# A nanobody against PurS

The target was phosphoribosylformylglycinamidine synthase subunit PurS from Cyanobacteriota.

Target sequence: MPLYRARVQVSLRPSVLDPAGEATRAAAARLGVDGISRLRIGKAIEVELEAEDSERARAQLELLSDRLLANPVIENWQLDFISDTSAGA

Starting nanobody, numbered sequentially along the chain: QVQLQESGGGLVQAGSSLRLACAATGSGFLILTMGWYRQAPGKQRGMVAIIDISGSTDYADSVKGRFTISRDNAKNTVYLQMNSLKPEDTATYYCHASIVRLLGGILYIRQYWGQGTQVTVSS

A model of the two together, with the target as the first chain:
């Protein structure tokens, strides 16, 4: 059964407060980087998946993203397949 | 590591009920989807019922209203309650699970199948 590699990027919706982003902006100011007007932090999650084909792989990754990786109330996600020589085989 | 153990098949008369169970055993995993497929002689294996990690369910049209899938999270077990059984429901029933594991900072999704349990419905 073919193996697929993907990256799921999860981020807070723009209207949601990001305490980690604010903490990082403050830390950047302490290091002398004072001009950051906006800093947002998200997650990049690497996934390797067995599936019969790319359509099934996408469906499973979308389910994983919607139900496990992101809180759909406050977060968005974006799915990208990672190209390599074994993709789709 | 992860093993699927099916139970509850058998021979019954049309109109009867059966309850299938499938337990996922092992440690260090989450179940993304779990459910049942069936295969009759000369036919392709087809989806019967699936339940996902959020508790959302999907059914084949031919079983809607008669079959109910449910999950016991404490036991990592899914059940298929099969009511109003028909001779057309005769098949080998296979448990299937899509399993998520975290290893070395990467999520791995793998597909597991049970050995199959026979359900025979006589008229």
């Amino acid at each position: 059964m073919p193996l697929y590699r993907a990256r799921v990027q999860v981020s807070l919706r723009p209207s949601v407060l990001d305490p980690a982003g604010e903490a990082t902006r403050a830390a950047a100011a302490r290091l002398g980087v004072d001009g950051i007007s906006r800093l947002r932090i998200g997650k990049a999650i690497e996934v390797e998946l067995e599936a019969e084909d790319s359509e099934r792989a996408r469906a499973q990754l979308e389910l994983l993203s919607d139900r496990l990786l992101a809180n759909p109330v406050i977060e968005n996600w974006q799915l990208d397949f990672i190209s390599d020589t074994s993709a789709g085989a | 590591q992860v093993q699927l153990q099916e139970s509850g098949g058998g021979l019954v008369q049309a109109g009867s009920s059966l309850r299938l169970a499938c337990a996922a055993t092992g440690s260090g995993f989450l179940i993304l989807t779990m459910g049942w497929y069936r295969q009759a002689p000369g036919k392709q294996r087809g989806m019967v019922a699936i339940i996902d990690i959020s508790g959302s369910t999907d059914y084949a049209d031919s079983v809607k209203g008669r079959f109910t899938i449910s999950r016991d999270n404490a036991k990592n077990t899914v059940y298929l309650q099969m009511n109003s059984l028909k001779p057309e429901d005769t098949a080998t029933y296979y448990c299937h699970a899509s399993i998520v594991r975290l290893l070395g900072g990467i999520l791995y999704i793998r597909q597991y199948w049970g050995q199959g349990t026979q359900v025979t419905v006589s008229s």

All structures and binding effects here were computed rather than measured, and they may be mistaken.

## The CDR3 strand and its flanking contacts

Step 1. When Leu32Asp/Ser98Leu/Leu107Pro/Arg110Trp was applied to the starting binder, the first parent sequence, predicted binding fell sharply. No reliable pose emerged. In the parent, the backbone of Leu107 hydrogen-bonded to target Glu46 and Glu48, pairing like a β-strand. Proline lacks the amide hydrogen for such pairing, though any of the four replacements could have contributed.

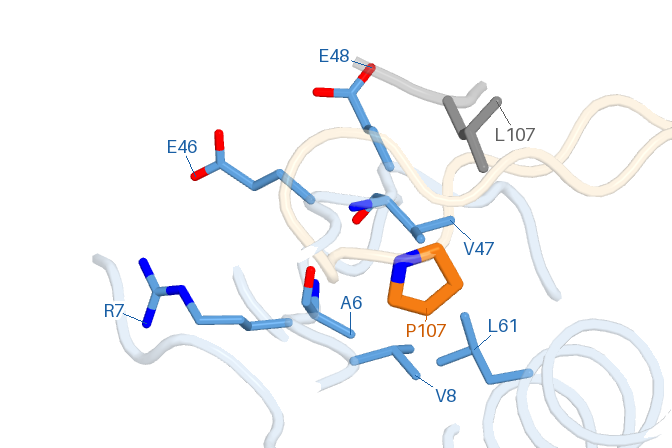
Leu107Pro overlaid on the parent's pose near target Glu46, Val47 and Glu48, with the old side chain gray, the new one orange and target residues blue. The close-ups each come from a single predicted structure, whose polar contacts are dashed; a bond that most other predictions lack is treated as absent in the text.

Step 2. As for Leu32Tyr/Arg110Pro, the binder ended up with much weaker predicted binding. Its placement was uncertain. Binder Leu32 had nestled against Gln60, Leu63 and Leu64 on the target's helix, while Arg110 formed salt bridges with target Glu48 and Glu50. Tyrosine may have crowded the helix, and proline offered no charge.

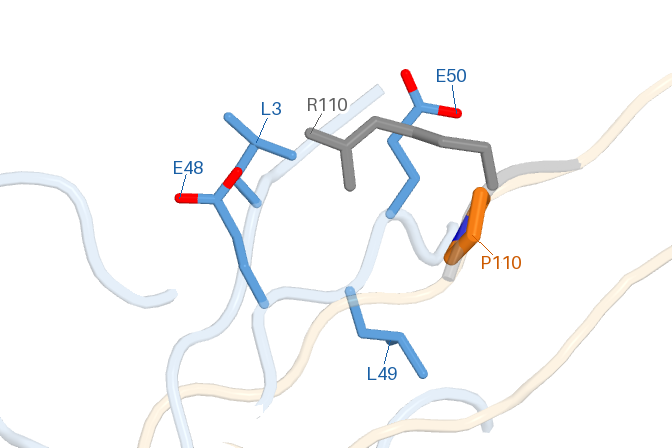
Arg110Pro overlaid on the parent's pose near target Glu48, Leu49 and Glu50.

Step 3. In terms of predicted binding, Thr33Ser/Arg110Gln was a large setback from the parent sequence. The model could not settle on a complex. Binder Thr33 had only grazed target Gln60 and Leu63, so the likelier cause was neutral glutamine's inability to form the salt bridges of Arg110.

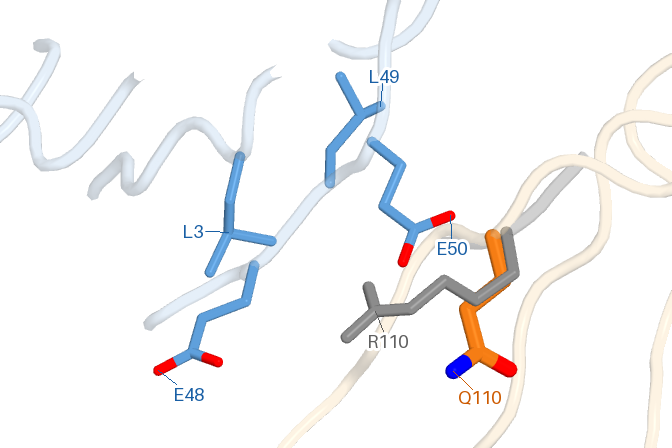
Arg110Gln beside target Glu48, Leu49 and Glu50.

Step 4. The computed binding call for Asp52Gly/Ser54Asn/Leu107Gly/Arg110Trp was a heavy loss. No dependable pose remained. Glycine removed the binder side chains that had met target Leu63 (from Asp52) and Ile45 and Val47 (from Leu107). The charge of Arg110 also went, and the contact of Ser54 with target Arg67 may have changed.

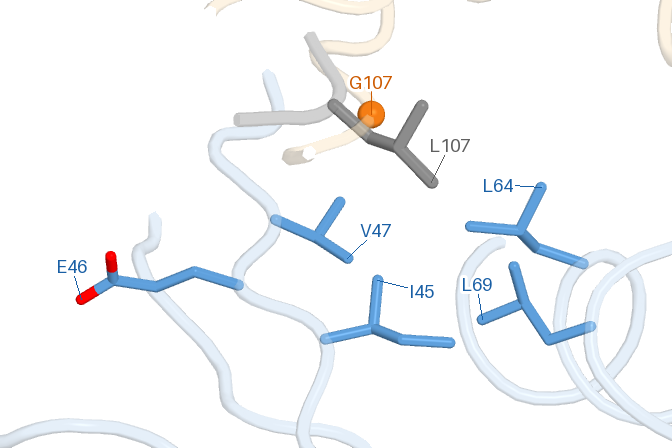
Leu107Gly overlaid on the parent's pose near target Ile45, Glu46 and Val47.

Step 5. For Ile109Phe/Gln111Met, predicted binding was far lower. The binder's position was unresolved. Its Ile109 had rested on target Val47 and Leu49 while pairing through the backbone with Glu48 and Glu50, and a phenyl ring may have forced the strands apart. Methionine also could not reproduce the side-chain hydrogen bond from binder Gln111 to the backbone of target Glu50.

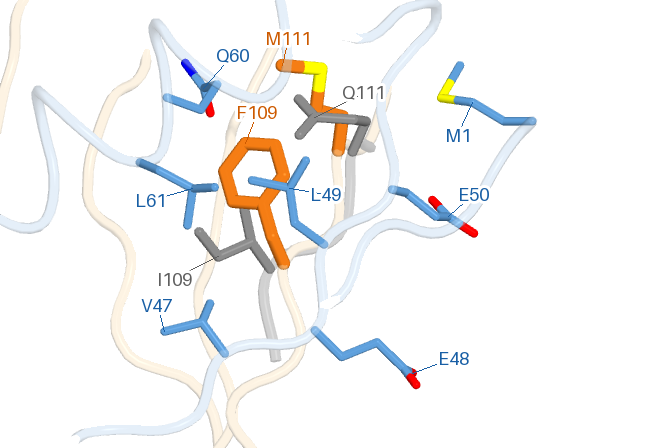
Ile109Phe/Gln111Met overlaid on the parent's pose near target Val47, Leu49 and Glu50.

Step 6. Our model estimated that Leu30Phe/Ser98Asp/Arg110Lys greatly diminished binding. It offered no trustworthy pose. Binder Leu30 had touched target Leu68, and Ser98 had hydrogen-bonded to target Gln60. Lysine preserved the positive charge at binder position 110, yet aspartate added a negative one near an acidic target strand and phenylalanine added bulk. Their effects could not be separated.

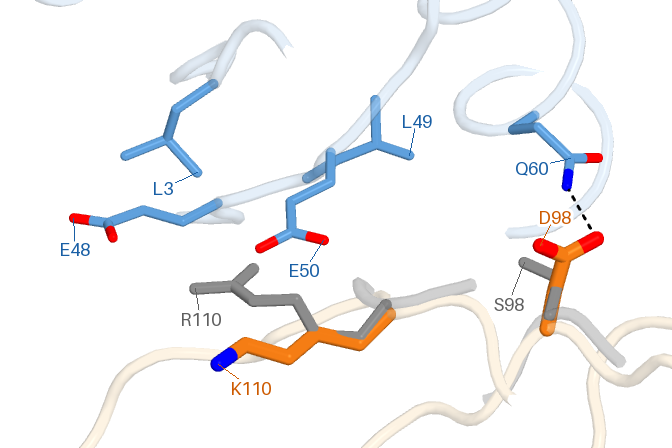
Arg110Lys/Ser98Asp with target Glu48, Glu50 and Gln60.

## Nonpolar contacts along the target's helix and strand

Step 7. When Leu30Ile/Ile109Val was applied, predicted binding went up. Binder Ile30 still touched target Leu68. Val109 kept the backbone bonds to target Glu48 and Glu50 and the contact with Leu49, but no longer reached Val47, while binder Leu107 gained target Leu69. Valine suits β-strands, and its smaller size may have let the loop sit more comfortably, although neither replacement was tested alone. This design became the parent sequence.

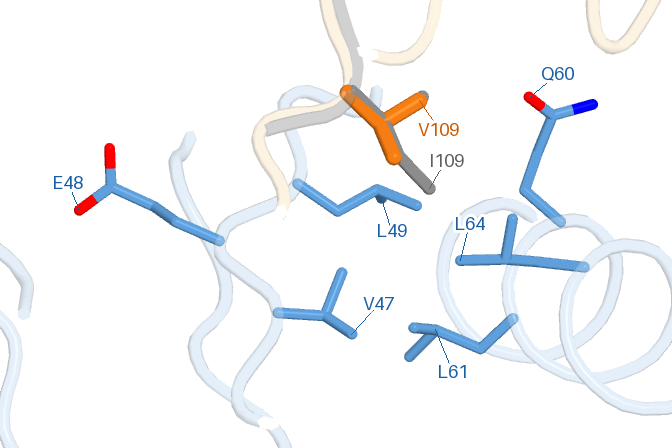
Ile109Val beside target Val47, Glu48 and Leu49.

Step 8. As for Leu32His/Ser54Tyr, the binder ended up binding far worse in the prediction. It could not be placed with confidence. Histidine brought a polar ring to where binder Leu32 had met target Leu63 and Leu64, and tyrosine was much larger than the serine beside target Arg67. Either might have unseated the binder from the helix.

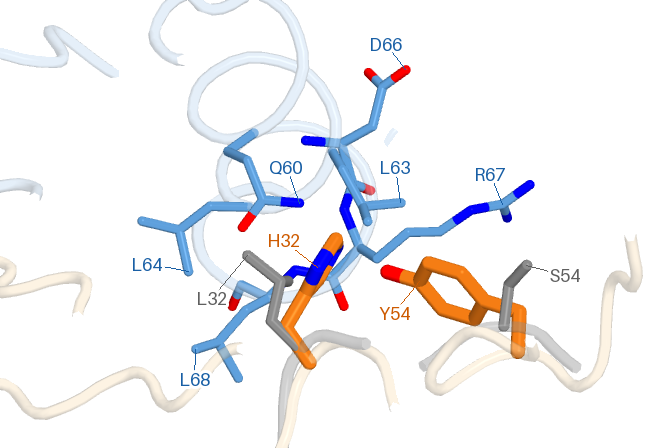
Leu32His/Ser54Tyr overlaid on the parent's pose near target Leu63, Leu64 and Arg67.

Step 9. In terms of modelled binding, Leu32Glu/Ser98Ala fell well behind the parent sequence. No convincing complex formed. Burying a carboxylate against target Leu63 and Leu64 would be costly, because it must shed water without finding a partner charge. Alanine also lacked the hydroxyl with which binder Ser98 had bonded to target Gln60.

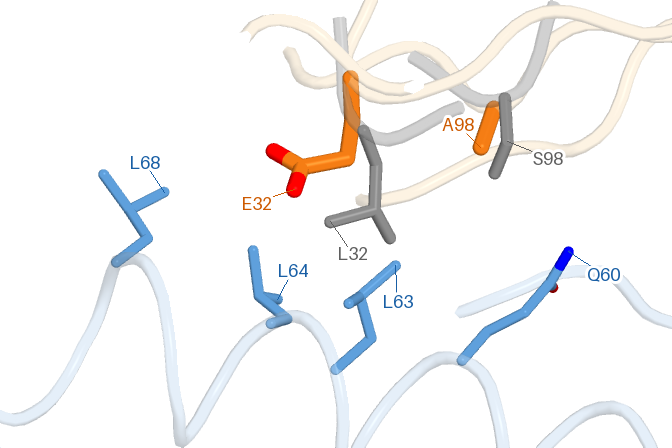
Leu32Glu/Ser98Ala with target Gln60, Leu63 and Leu64.

Step 10. The predicted binding call for Asp52Pro/Val100Thr/Val109Thr/Arg110Ser was a large loss. The pose was undetermined. Threonine resembles valine in shape but introduced hydroxyls where the binder's valines had met target Leu64 and Leu49. Serine could not replace the salt bridge from binder Arg110 to target Glu48, and proline may have distorted CDR2.

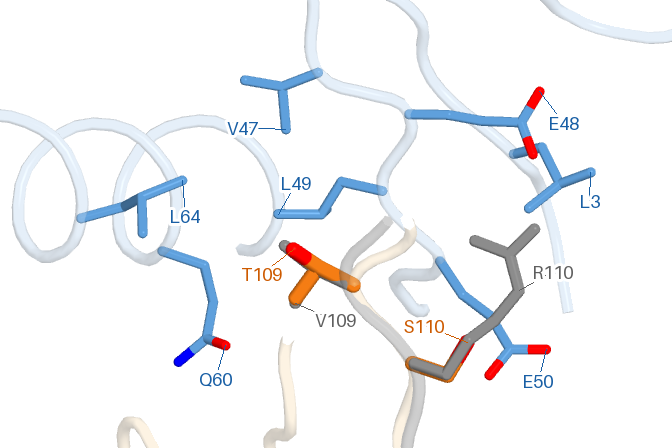
Val109Thr/Arg110Ser overlaid on the parent's pose near target Glu48, Leu49 and Glu50.

## The target's strand edge and neighboring leucines

Step 11. For Ser54Ala/Tyr108Lys/Val109Ile/Gln111Asn, predicted binding was lower. Binder Ala54 and Lys108 retained the contacts with target Arg67 and Glu48, respectively, but the lysine formed no salt bridge. Binder Ile109 regained target Val47, which Ile106 now touched too, while Leu107 lost target Leu69, reversing the trade of step 7. The shorter Asn111 kept its hydrogen bonds to target Glu50 but gave up the close fit against Met1 and Glu50. These losses may have outweighed the new contacts.

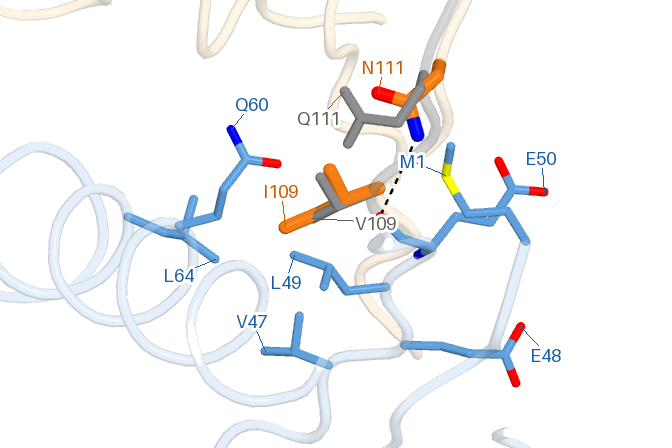
Val109Ile/Gln111Asn with target Met1, Val47, Leu49 and Glu50.

Step 12. Our model estimated that Leu32Val/Arg110Asp severely weakened binding. No pose was credible. Aspartate reversed the binder's charge opposite target Glu48 and Glu50, probably turning attraction into repulsion. Valine remained nonpolar but may have been too short to cover the helix as binder Leu32 had.

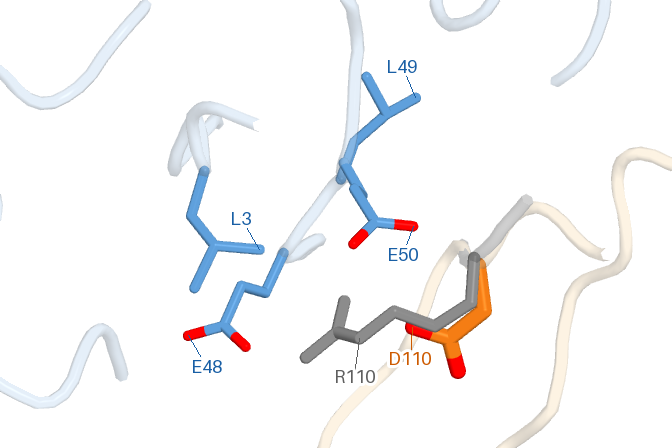
Arg110Asp overlaid on the parent's pose near target Glu48 and Glu50.

Step 13. When Ile30Met/Asp52Gly/Ile53Val/Leu107Lys was applied, predicted binding dropped steeply. The model found no definite placement. Although target Glu46 and Glu48 were nearby, the side chain of binder Leu107 had faced Ile45, Val47 and Leu69, an unfavorable setting for a charge. The two CDR2 replacements also shortened side chains that had touched target Leu63.

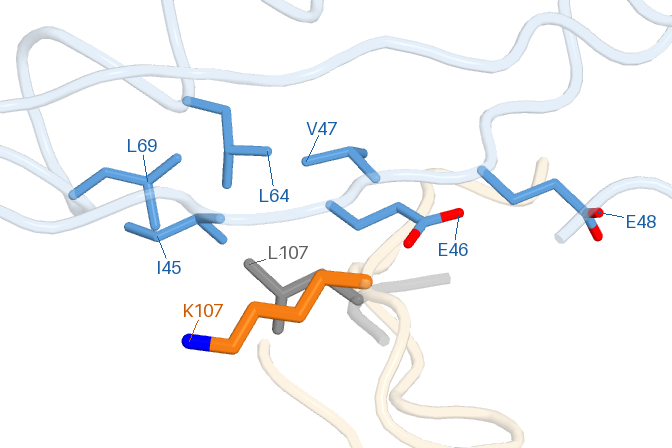
Leu107Lys overlaid on the parent's pose near target Ile45, Val47 and Leu69.

Step 14. As for Leu32Trp/Ser98Gln/Leu107Met, the binder ended up with far poorer computed binding. Its orientation was uncertain. Methionine kept binder position 107 nonpolar, but tryptophan and glutamine both enlarged side chains that had contacted target Gln60. Crowding at the helix was a plausible cause.

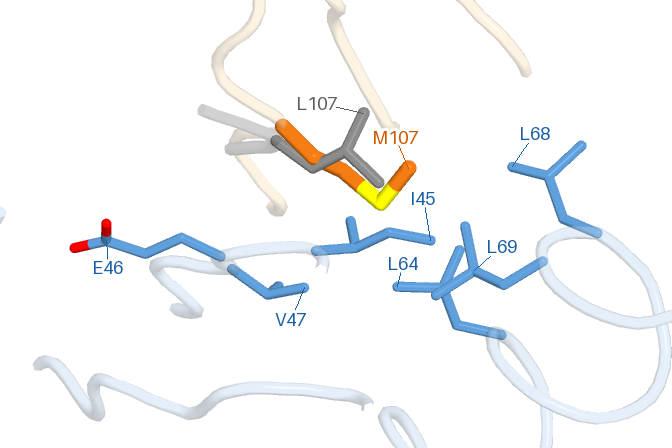
Leu107Met overlaid on the parent's pose near target Ile45, Val47 and Leu69.

Step 15. In terms of predicted binding, Ile106Phe/Arg110Lys was a major retreat from the parent sequence. Binder Phe106 touched target Glu46 as isoleucine had. Lys110 still lay against target Glu50, but the salt bridge to Glu48 disappeared. This suggested that positive charge alone was insufficient and that arginine's reach and broad guanidinium group mattered, although phenylalanine may have shared the blame.

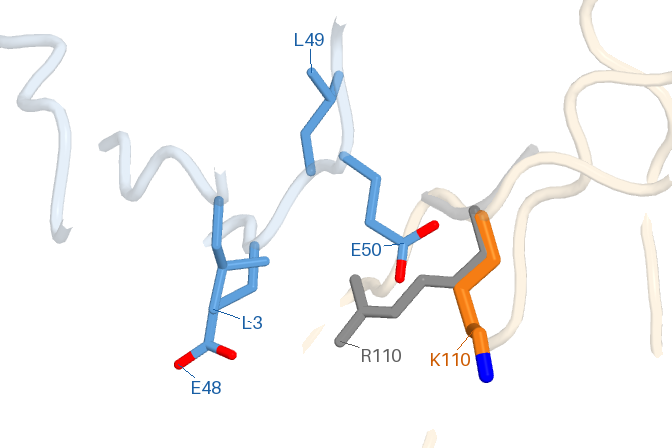
Arg110Lys beside target Glu48 and Glu50.

## The CDR3 turn and the CDR1 contacts

Step 16. The computed binding call for Asp58Thr/Ile99Val/Leu102Asp/Leu107Ile was a gain. Binder positions 58, 99 and 102 had no lasting target contact before or after. Ile107 kept the backbone pairing and the contact with target Val47 but lost Ile45 and Leu69, while binder Val100 gained target Leu68. The contacts did not clearly explain the result, though β-branched isoleucine may have steadied the strand. All four replacements entered the parent sequence.

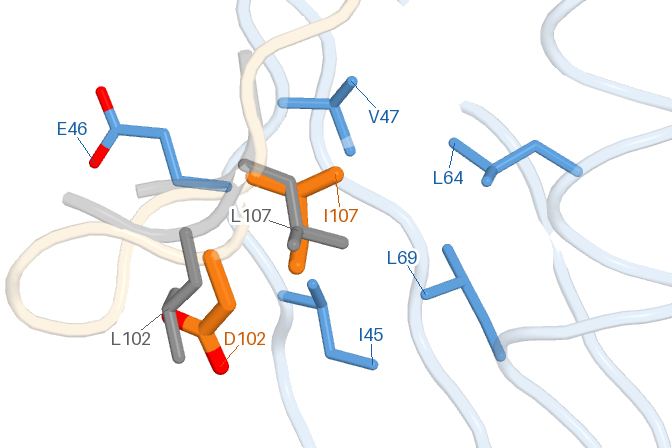
Leu107Ile/Leu102Asp with target Ile45, Glu46, Val47 and Leu69.

Step 17. For Ile30Met/Ile107His/Tyr108His, predicted binding was much lower. No well-defined complex resulted. Binder Ile107 and Tyr108 had rested against target Val47 and Glu48, respectively, and histidines made this stretch more polar, perhaps loosening it. Flexible methionine may also have fitted target Leu68 less well than binder Ile30 had.

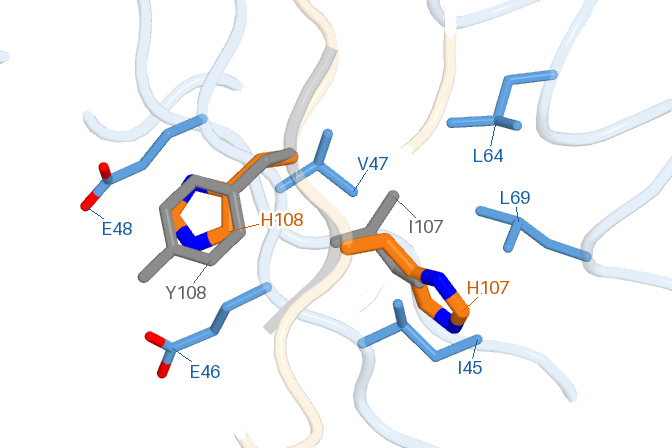
Ile107His/Tyr108His beside target Glu46, Val47 and Glu48.

Step 18. Our model estimated that Thr33Ile/Leu103Ile/Gly104Asp boosted binding. Where binder Thr33 had only brushed target Gln60 and Leu63, Ile33 sat against both, and binder Gln111 gained a hydrogen bond to target Gln60. The larger nonpolar side chain plausibly filled a gap at the helix. Binder positions 103 and 104 stayed out of sustained contact, but an effect on loop shape could not be excluded. All three replacements were kept.

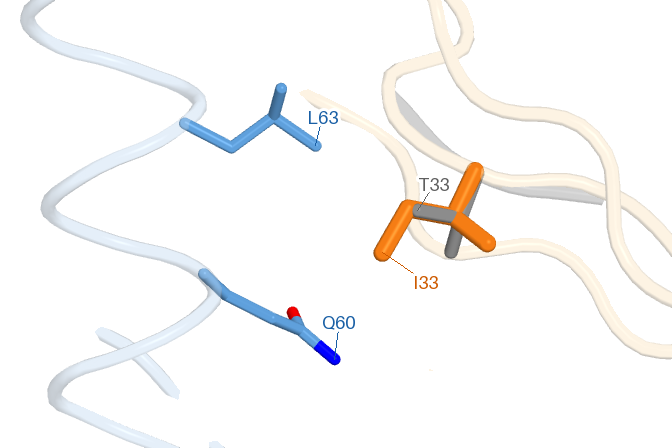
Thr33Ile beside target Gln60 and Leu63.

## What this target wants from a binder

The design from step 18 was the best overall, combining the replacements of steps 7, 16 and 18. It had a confidently modelled interface and far better predicted binding than the start.

Final sequence: QVQLQESGGGLVQAGSSLRLACAATGSGFIILIMGWYRQAPGKQRGMVAIIDISGSTTYADSVKGRFTISRDNAKNTVYLQMNSLKPEDTATYYCHASVVRDIDGIIYVRQYWGQGTQVTVSS

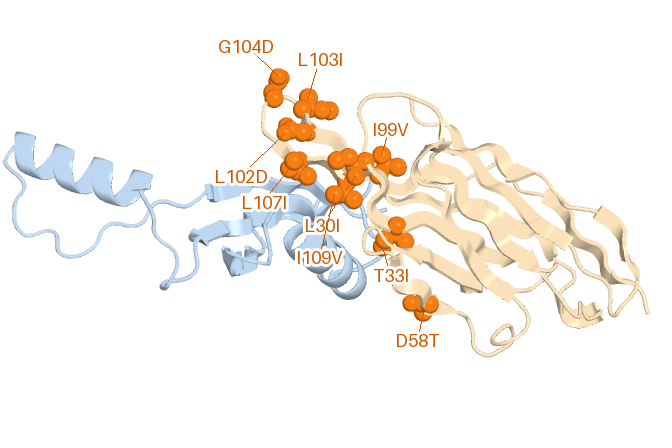
The whole final complex, with the target pale blue, the binder pale orange and side chains that differ from the start as orange spheres.

The predictions favored a CDR3 strand whose backbone paired with target Glu46, Glu48 and Glu50 through binder positions 107 and 109. Compact, β-branched nonpolar side chains suited these positions, with Ile107 on target Val47 and Val109 on target Leu49. Binder Arg110 supplied the salt bridge to target Glu48, and every variant that replaced it, even with lysine, fared far worse in the model. Binder Gln111 bonded to target Glu50 and Gln60, and Ser98 also bonded to Gln60.

At the target's helix, the predictions favored aliphatic cover for Leu63, Leu64 and Leu68, provided by binder Ile30, Leu32, Ile33, Ile53 and Val100. No variant lacking Leu32 held a reliable pose.

The predictions argued against proline or glycine in the pairing strand, charged or polar groups facing the target's nonpolar side chains, bulky rings at binder positions 32 and 109, and negative charge at 110. Because every step combined several replacements, these preferences remained inferences from patterns across variants.